Side-chain variants of a nanobody modelled against a DUF4258 protein

The starting design was a nanobody (VHH) of 115 residues, directed against a DUF4258 domain-containing protein from Planctomycetota. All structures and binding outcomes described here were computed, and none was measured. Residues are numbered sequentially along each chain, not by an antibody scheme.

Target sequence: MIDATIIWDLEDDPEGNVQHLAEHGITVEEAEEVLRDPRSRTGRSRRTGRPQVFGSTSTGKFITVIWEEVLDDPRTIYPVTAYEVPPPQGRKR

Starting nanobody: QLQLVESGGGLVQAGGSMRLSCAASRNISSLLLGWHRQAPGKQRELVAKIFGDISEYADSVKGRFTISRDNTKNTVYLQMNSLKVEDTAVYYCAAYNPLGGTLYWGQGTQVTVSS

Co-folded model of the target and the binder:
Amino acid sequence: MIDATIIWDLEDDPEGNVQHLAEHGITVEEAEEVLRDPRSRTGRSRRTGRPQVFGSTSTGKFITVIWEEVLDDPRTIYPVTAYEVPPPQGRKR
Amino acid sequence: QLQLVESGGGLVQAGGSMRLSCAASRNISSLLLGWHRQAPGKQRELVAKIFGDISEYADSVKGRFTISRDNTKNTVYLQMNSLKVEDTAVYYCAAYNPLGGTLYWGQGTQVTVSS
């Protein structure tokens, strides 16, 4: 579980993170579900070095959420992108 | 592009107060905003930062300085109270766009605290 304050922009802000996630079909609720789930797996993006988490949503998706650490005290994060990825149990067909 | 213009600096006696303003050329609601300062012969250091409604301060200014912002005016402020000679520096406004990774700086405003 990510123990931090999570910052979301206004839902109608065209330059904000809510709209950016929505472009990938991911809701704030789905992203927060994965961020807060203690079973989600954390890692680092190879391309940017940003922290990321992988997990399943109750809506049936397996996603990654990528964020920036924007403040330290209190710990505050800003999700920058999220998208669906193949589940770890999946087999190629 | 984002342009940042600081104002409000000047000369103030120790123990006094001063308020700095930073006007941004565009919307600031999703930016990490901050004030930095650089005293003669020293490295630029963070003074305060704010993201959303959450702020963080350098230990040397906690309890004396307050960062705030007004998104409707695209302006960030630094209220400085109980000023010390050690607070003498050029103060810079900074804005960071975490989505794009871009950092913007203002030109700076001089604050001089006399004993």

The nanobody sat mainly on the target's strands and adjoining loops. In CDR2, F51 lay against target I7, V70, L71 and Y78, K49 against target L71, and I54 against target L71 and P74. Binder E56 hydrogen-bonded to the backbone of target D72 and D73, close to the acidic side chain of D72. In CDR3, Y96 hydrogen-bonded to target E68, and L99 rested on target Y78 and V80. Between them, P98 touched target E68 and Y78 and made a backbone hydrogen bond to target R50. Each mutant was built on and compared with the best design so far, called the incumbent.

Mutant 1. As a result of F51W, predicted affinity toward the target was lost. The phenylalanine had occupied a hydrophobic patch formed by target I7, V70, L71 and Y78, whereas the tryptophan mutant could not be placed with confidence. The larger indole may have fitted that patch poorly. The starting design remained the incumbent.

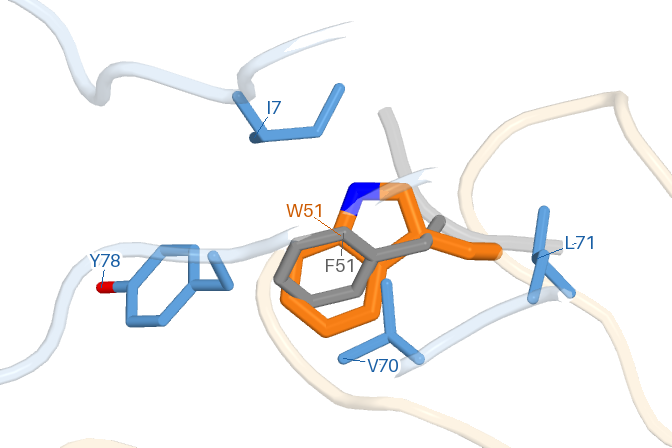
F51W beside target I7, V70, L71 and Y78, with the old side chain in gray, the new one in orange and target residues in blue. In every panel, a dashed line is a polar contact in that particular model; some don't hold up in repeat predictions, and the text doesn't count them.

Mutant 2. With K49Y/L99N, modelled binding came out far weaker than for the incumbent. Binder K49 had leaned on target L71, and binder L99 on target Y78 and V80, but no reliable pose emerged for their replacements. One edit removed a positive charge and the other put a polar amide where a hydrocarbon had met nonpolar surface. Either could have been responsible, and neither was kept.

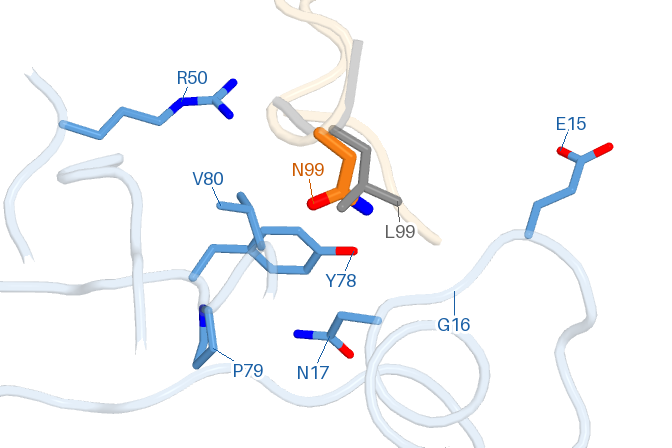
L99N, laid onto the earlier design's pose, with target G16, N17, Y78 and V80 among the residues drawn.

Mutant 3. K49M/I54M was predicted to be strongly detrimental to binding, relative to the incumbent. Both original side chains had touched target L71, and I54 had also reached target P74. Methionine is flexible and nonpolar, lacking both the charge of lysine and the branched shape of isoleucine. The mutant's placement was uncertain and the two effects could not be separated. The pair was dropped.

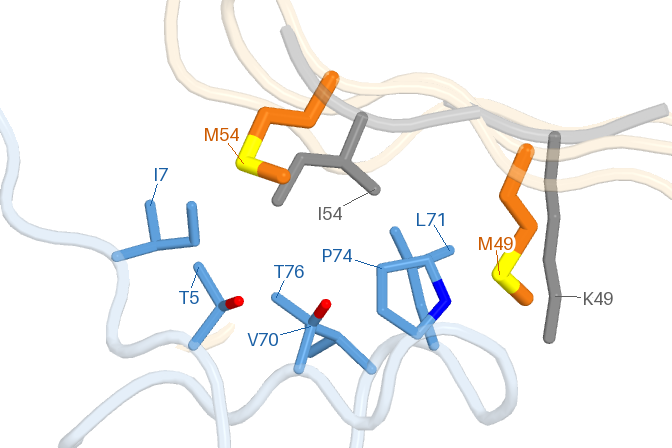
K49M/I54M with target T5, I7, V70, L71, P74 and T76.

Mutant 4. As a result of L99G, computed affinity fell. Glycine removed the side chain that had covered target Y78 and V80, and no dependable binding arrangement was found. Lost hydrophobic contact, perhaps together with a more flexible CDR3, was a plausible cause. The incumbent was unchanged.

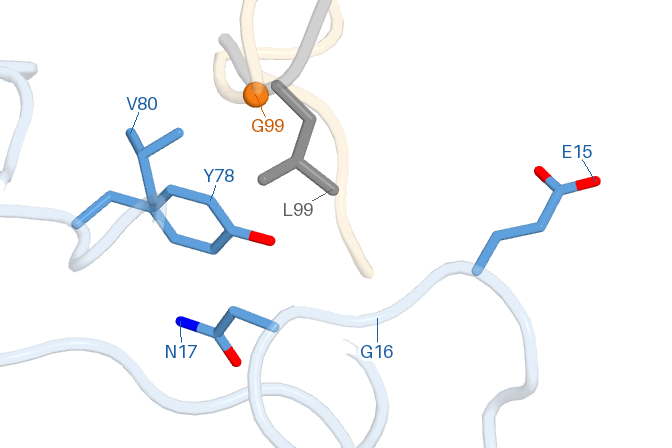
L99G with target E15, G16, N17, Y78 and V80.

Mutant 5. With E56N/P98V, predicted binding came out stronger than for the incumbent. Binder N56 kept the hydrogen bonds to the backbone of target D72 and D73 and now lay against target L71, without holding a negative charge beside D72. Binder V98 preserved the proline's backbone bond to target R50 and its contacts with target E68 and Y78, while binder L99 newly reached target N17. Relief of charge repulsion was a reasonable explanation, although this comparison alone could not divide the credit. Both edits were carried forward.

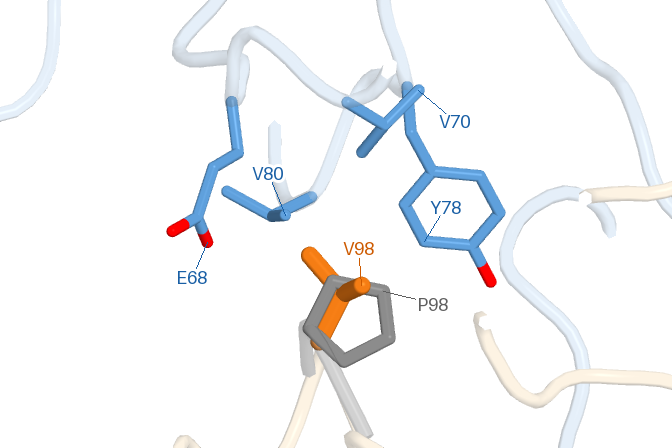
P98V with target E68, V70, Y78 and V80.

Mutant 6. L99I was predicted to be beneficial for binding, relative to the incumbent. The leucine had touched target G16, N17, Y78 and V80. Isoleucine gave up G16, held the others and added target H20, so that it spanned helix and strand surfaces. In CDR1, S29 also gained a hydrogen bond to target D13. Since the two side chains are isomers, the advantage probably came from shape, with branching nearer the backbone suiting this site. The mutant became the incumbent.

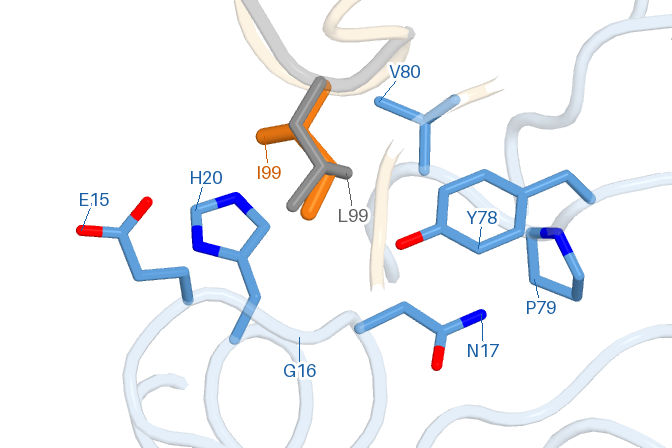
L99I with nearby target residues, including G16, N17, H20, Y78 and V80.

Mutant 7. As a result of G52Q, modelled affinity toward the target was gained. The CDR2 glycine had made no persistent contact, whereas glutamine lay along target I7 and hydrogen-bonded to the backbone of target W8. Its methylene groups and terminal amide seemed well matched to a loop offering a hydrophobic side chain next to accessible backbone. The edit was retained.

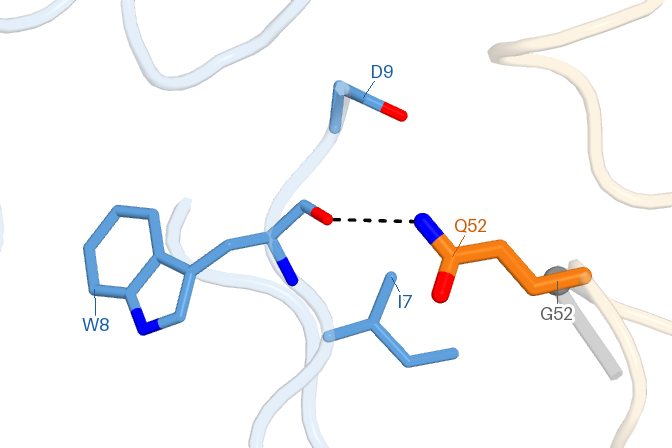
G52Q with target I7, W8 and D9.

Mutant 8. With N56E, computed binding came out far weaker than for the incumbent. The restored glutamate still bonded to the backbone of target D72, but it lost the bond to target D73 and the contact with target L71, and it again pressed a negative charge against D72. This reversion isolated position 56 and supported the inference that the acidic loop preferred a neutral hydrogen-bonding partner. Asparagine stayed.

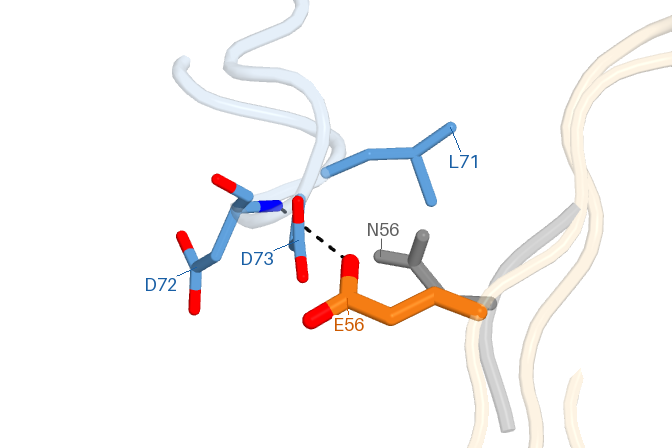
N56E with target L71, D72 and D73.

Mutant 9. Y96P was expected to be highly detrimental to binding, relative to the incumbent. The tyrosine had both rested on target E68 and hydrogen-bonded to it, and the proline mutant gave no trustworthy pose. Proline has neither the reach nor the hydroxyl of tyrosine, and it may also have distorted the base of CDR3. Tyrosine was kept.

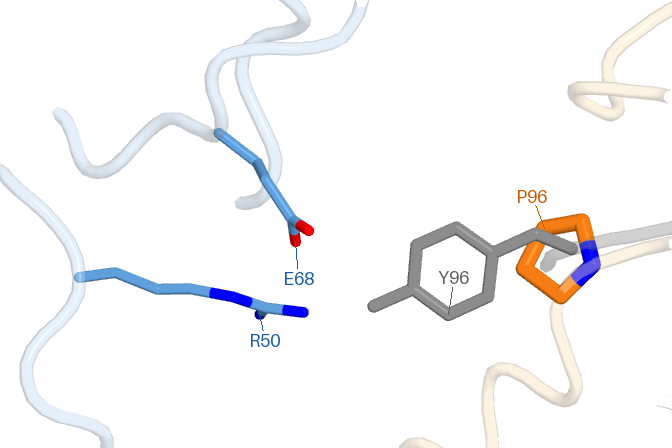
Y96P, superimposed on the earlier design's pose, with target R50 and E68.

Mutant 10. As a result of K49F, much predicted affinity was lost. In the incumbent, K49 lay against target L71 and also donated a hydrogen bond to the backbone of target V70. Phenylalanine could not supply that bond, and the mutant's position on the target was unresolved. This single edit suggested that losing the lysine's amine had also contributed to the results for mutants 2 and 3. It was not adopted.

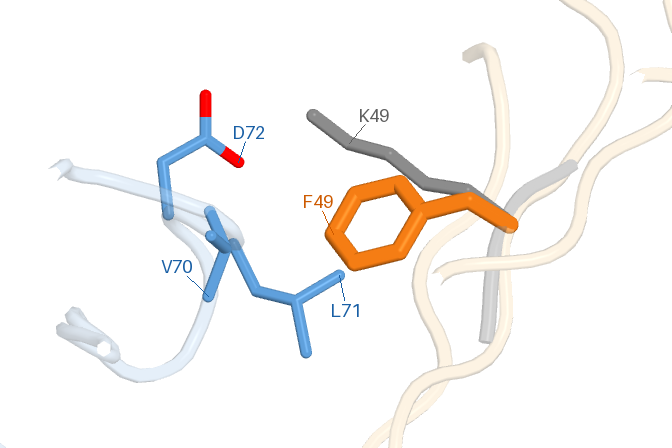
K49F, overlaid on the earlier design's pose, with target V70, L71 and D72.

Mutant 11. With G100K, modelled binding came out stronger than for the incumbent. Neither glycine nor lysine made a lasting contact from this CDR3 position, so direct contacts did not explain the result. Elsewhere, binder S30 gained a hydrogen bond to the backbone of target E15, and binder I99 came against target G16. A small shift of the loops, or longer-range attraction to an acidic target, might have contributed. This mutant became the incumbent.

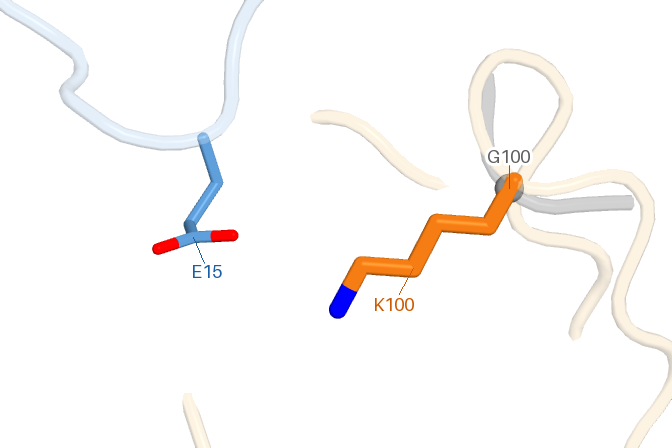
G100K with target E15.

Mutant 12. K49Y was predicted to be severely detrimental to binding, relative to the incumbent. Tyrosine still touched target L71, but the lysine's hydrogen bond to the backbone of target V70 disappeared. Packing was also lost between binder Y96 and target E68, and between binder I99 and target G16. Contact with L71 thus appeared insufficient without the flexible, charged donor that lysine provided. K49 was retained.

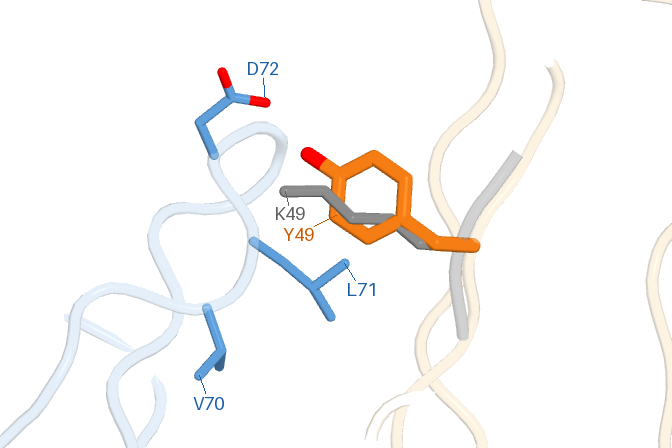
K49Y with target V70, L71 and D72.

Mutant 13. As a result of G101S, computed affinity was neither appreciably gained nor lost. The glycine had only grazed target R50, whereas serine formed a hydrogen bond with it. Such a bond can be worth little when both partners must give up water to make it, which may have been the case here. The incumbent kept its glycine.

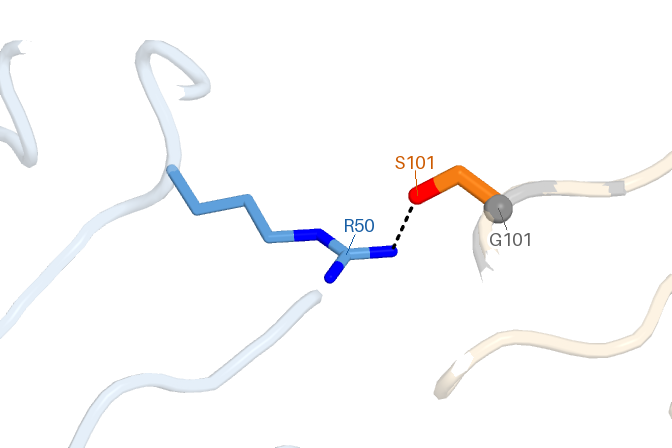
G101S with target R50.

Mutant 14. With S30L, predicted binding came out weaker than for the incumbent. Leucine exchanged the serine's bond to the backbone of target E15 for packing against target D9, D13, E15 and G16. Binder I54 picked up target I7 and P74, while binder I99 lost target H20. The broader CDR1 contact brought no net benefit, possibly because a purely nonpolar side chain screened acidic groups from water. The edit was set aside.

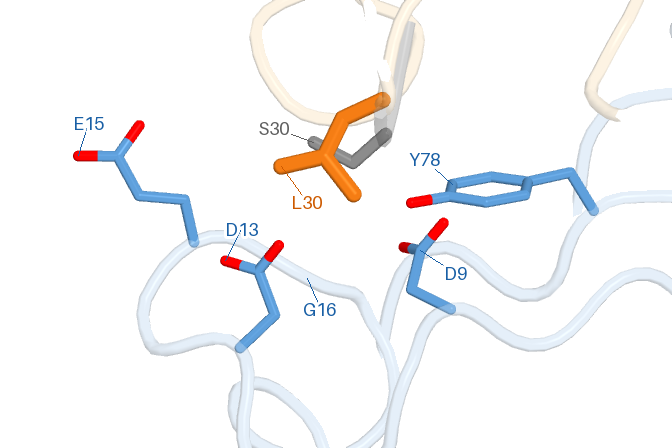
S30L with target D9, D13, E15, G16 and Y78.

Mutant 15. S30Y was expected to be roughly neutral for binding, relative to the incumbent. Tyrosine rested on target E15 in place of the serine's hydrogen bond, and binder Y96 lost both its bond to target E68 and its packing there. The contacts did not explain why these losses were tolerated, but the result suggested that the serine's bond was not indispensable. The incumbent stood.

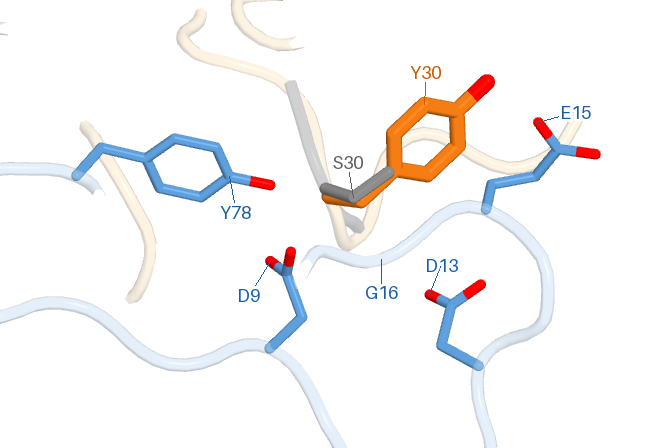
S30Y with target D9, D13, E15, G16 and Y78.

Mutant 16. As a result of S30G/V98Q, modelled affinity dropped sharply. Binder S30 had bonded to the backbone of target E15, and binder V98 had sat against target E68, V70 and Y78 while its backbone bonded to target R50. The mutant could not be positioned reliably. A longer, polar glutamine may have suited the valine's partly hydrophobic site poorly, and glycine may have loosened CDR1, but neither edit was tested alone. Both were discarded.

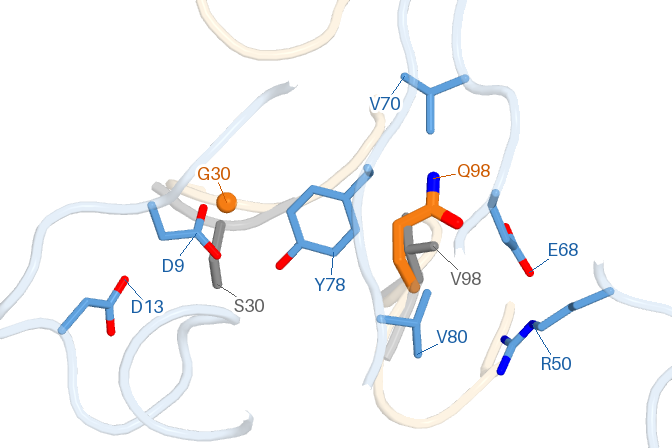
S30G/V98Q with target D9, D13, R50, E68, V70, Y78 and V80.

Mutant 17. With L32V, computed binding came out weaker than for the incumbent. Both side chains touched target V70 from CDR1, and binder I54 gained a contact with target P74, so the contacts gave no clear cause. The shorter valine may have filled the space less snugly. Leucine was kept.

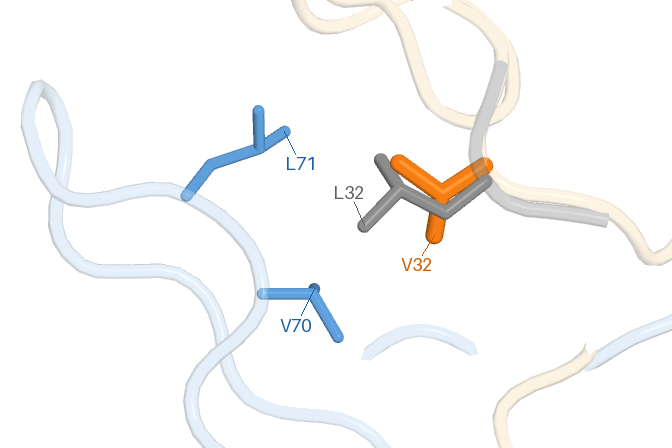
L32V with target V70 and L71.

The best design overall was mutant 11, which carried G52Q/E56N/P98V/L99I/G100K. Its interface was modelled with confidence, and its predicted binding was far stronger than that of the starting design.

Final nanobody: QLQLVESGGGLVQAGGSMRLSCAASRNISSLLLGWHRQAPGKQRELVAKIFQDISNYADSVKGRFTISRDNTKNTVYLQMNSLKVEDTAVYYCAAYNVIKGTLYWGQGTQVTVSS

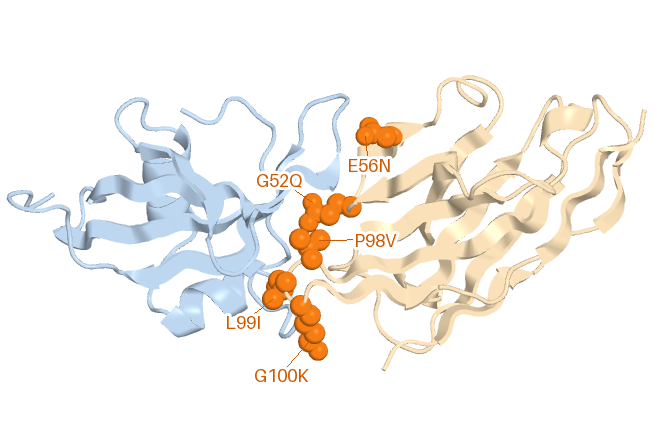
The whole final complex, with the target in pale blue, the binder in pale orange and the side chains that differ from the start as orange spheres.

Taken together, the predictions favored a binder that covered the target's hydrophobic surface around I7, V70, L71 and Y78 with nonpolar side chains of suitable size and shape. Binder L32, F51, I54, V98 and I99 filled this role, with I99 also reaching the target helix at N17 and H20. Phenylalanine was preferred to tryptophan at 51, leucine to valine at 32, and isoleucine to leucine at 99, where glycine was poorer still. The separate contributions of I54 and V98 remained unresolved.

Around that surface, the predictions favored hydrogen bonds to the target's backbone: binder K49 to target V70, binder Q52 to target W8, and binder N56 to target D72 and D73. They also favored tyrosine over proline at binder position 96, facing target E68, and lysine at 100 despite its lack of a steady contact. Binder position 30 accepted serine or tyrosine, and 101 glycine or serine. The changes to avoid most, by these predictions, were replacing K49 with an aromatic residue, placing an acid at 56 beside target D72, and putting proline at 96. Leucine at 30, against the target's acidic loop, carried a smaller but clear predicted cost.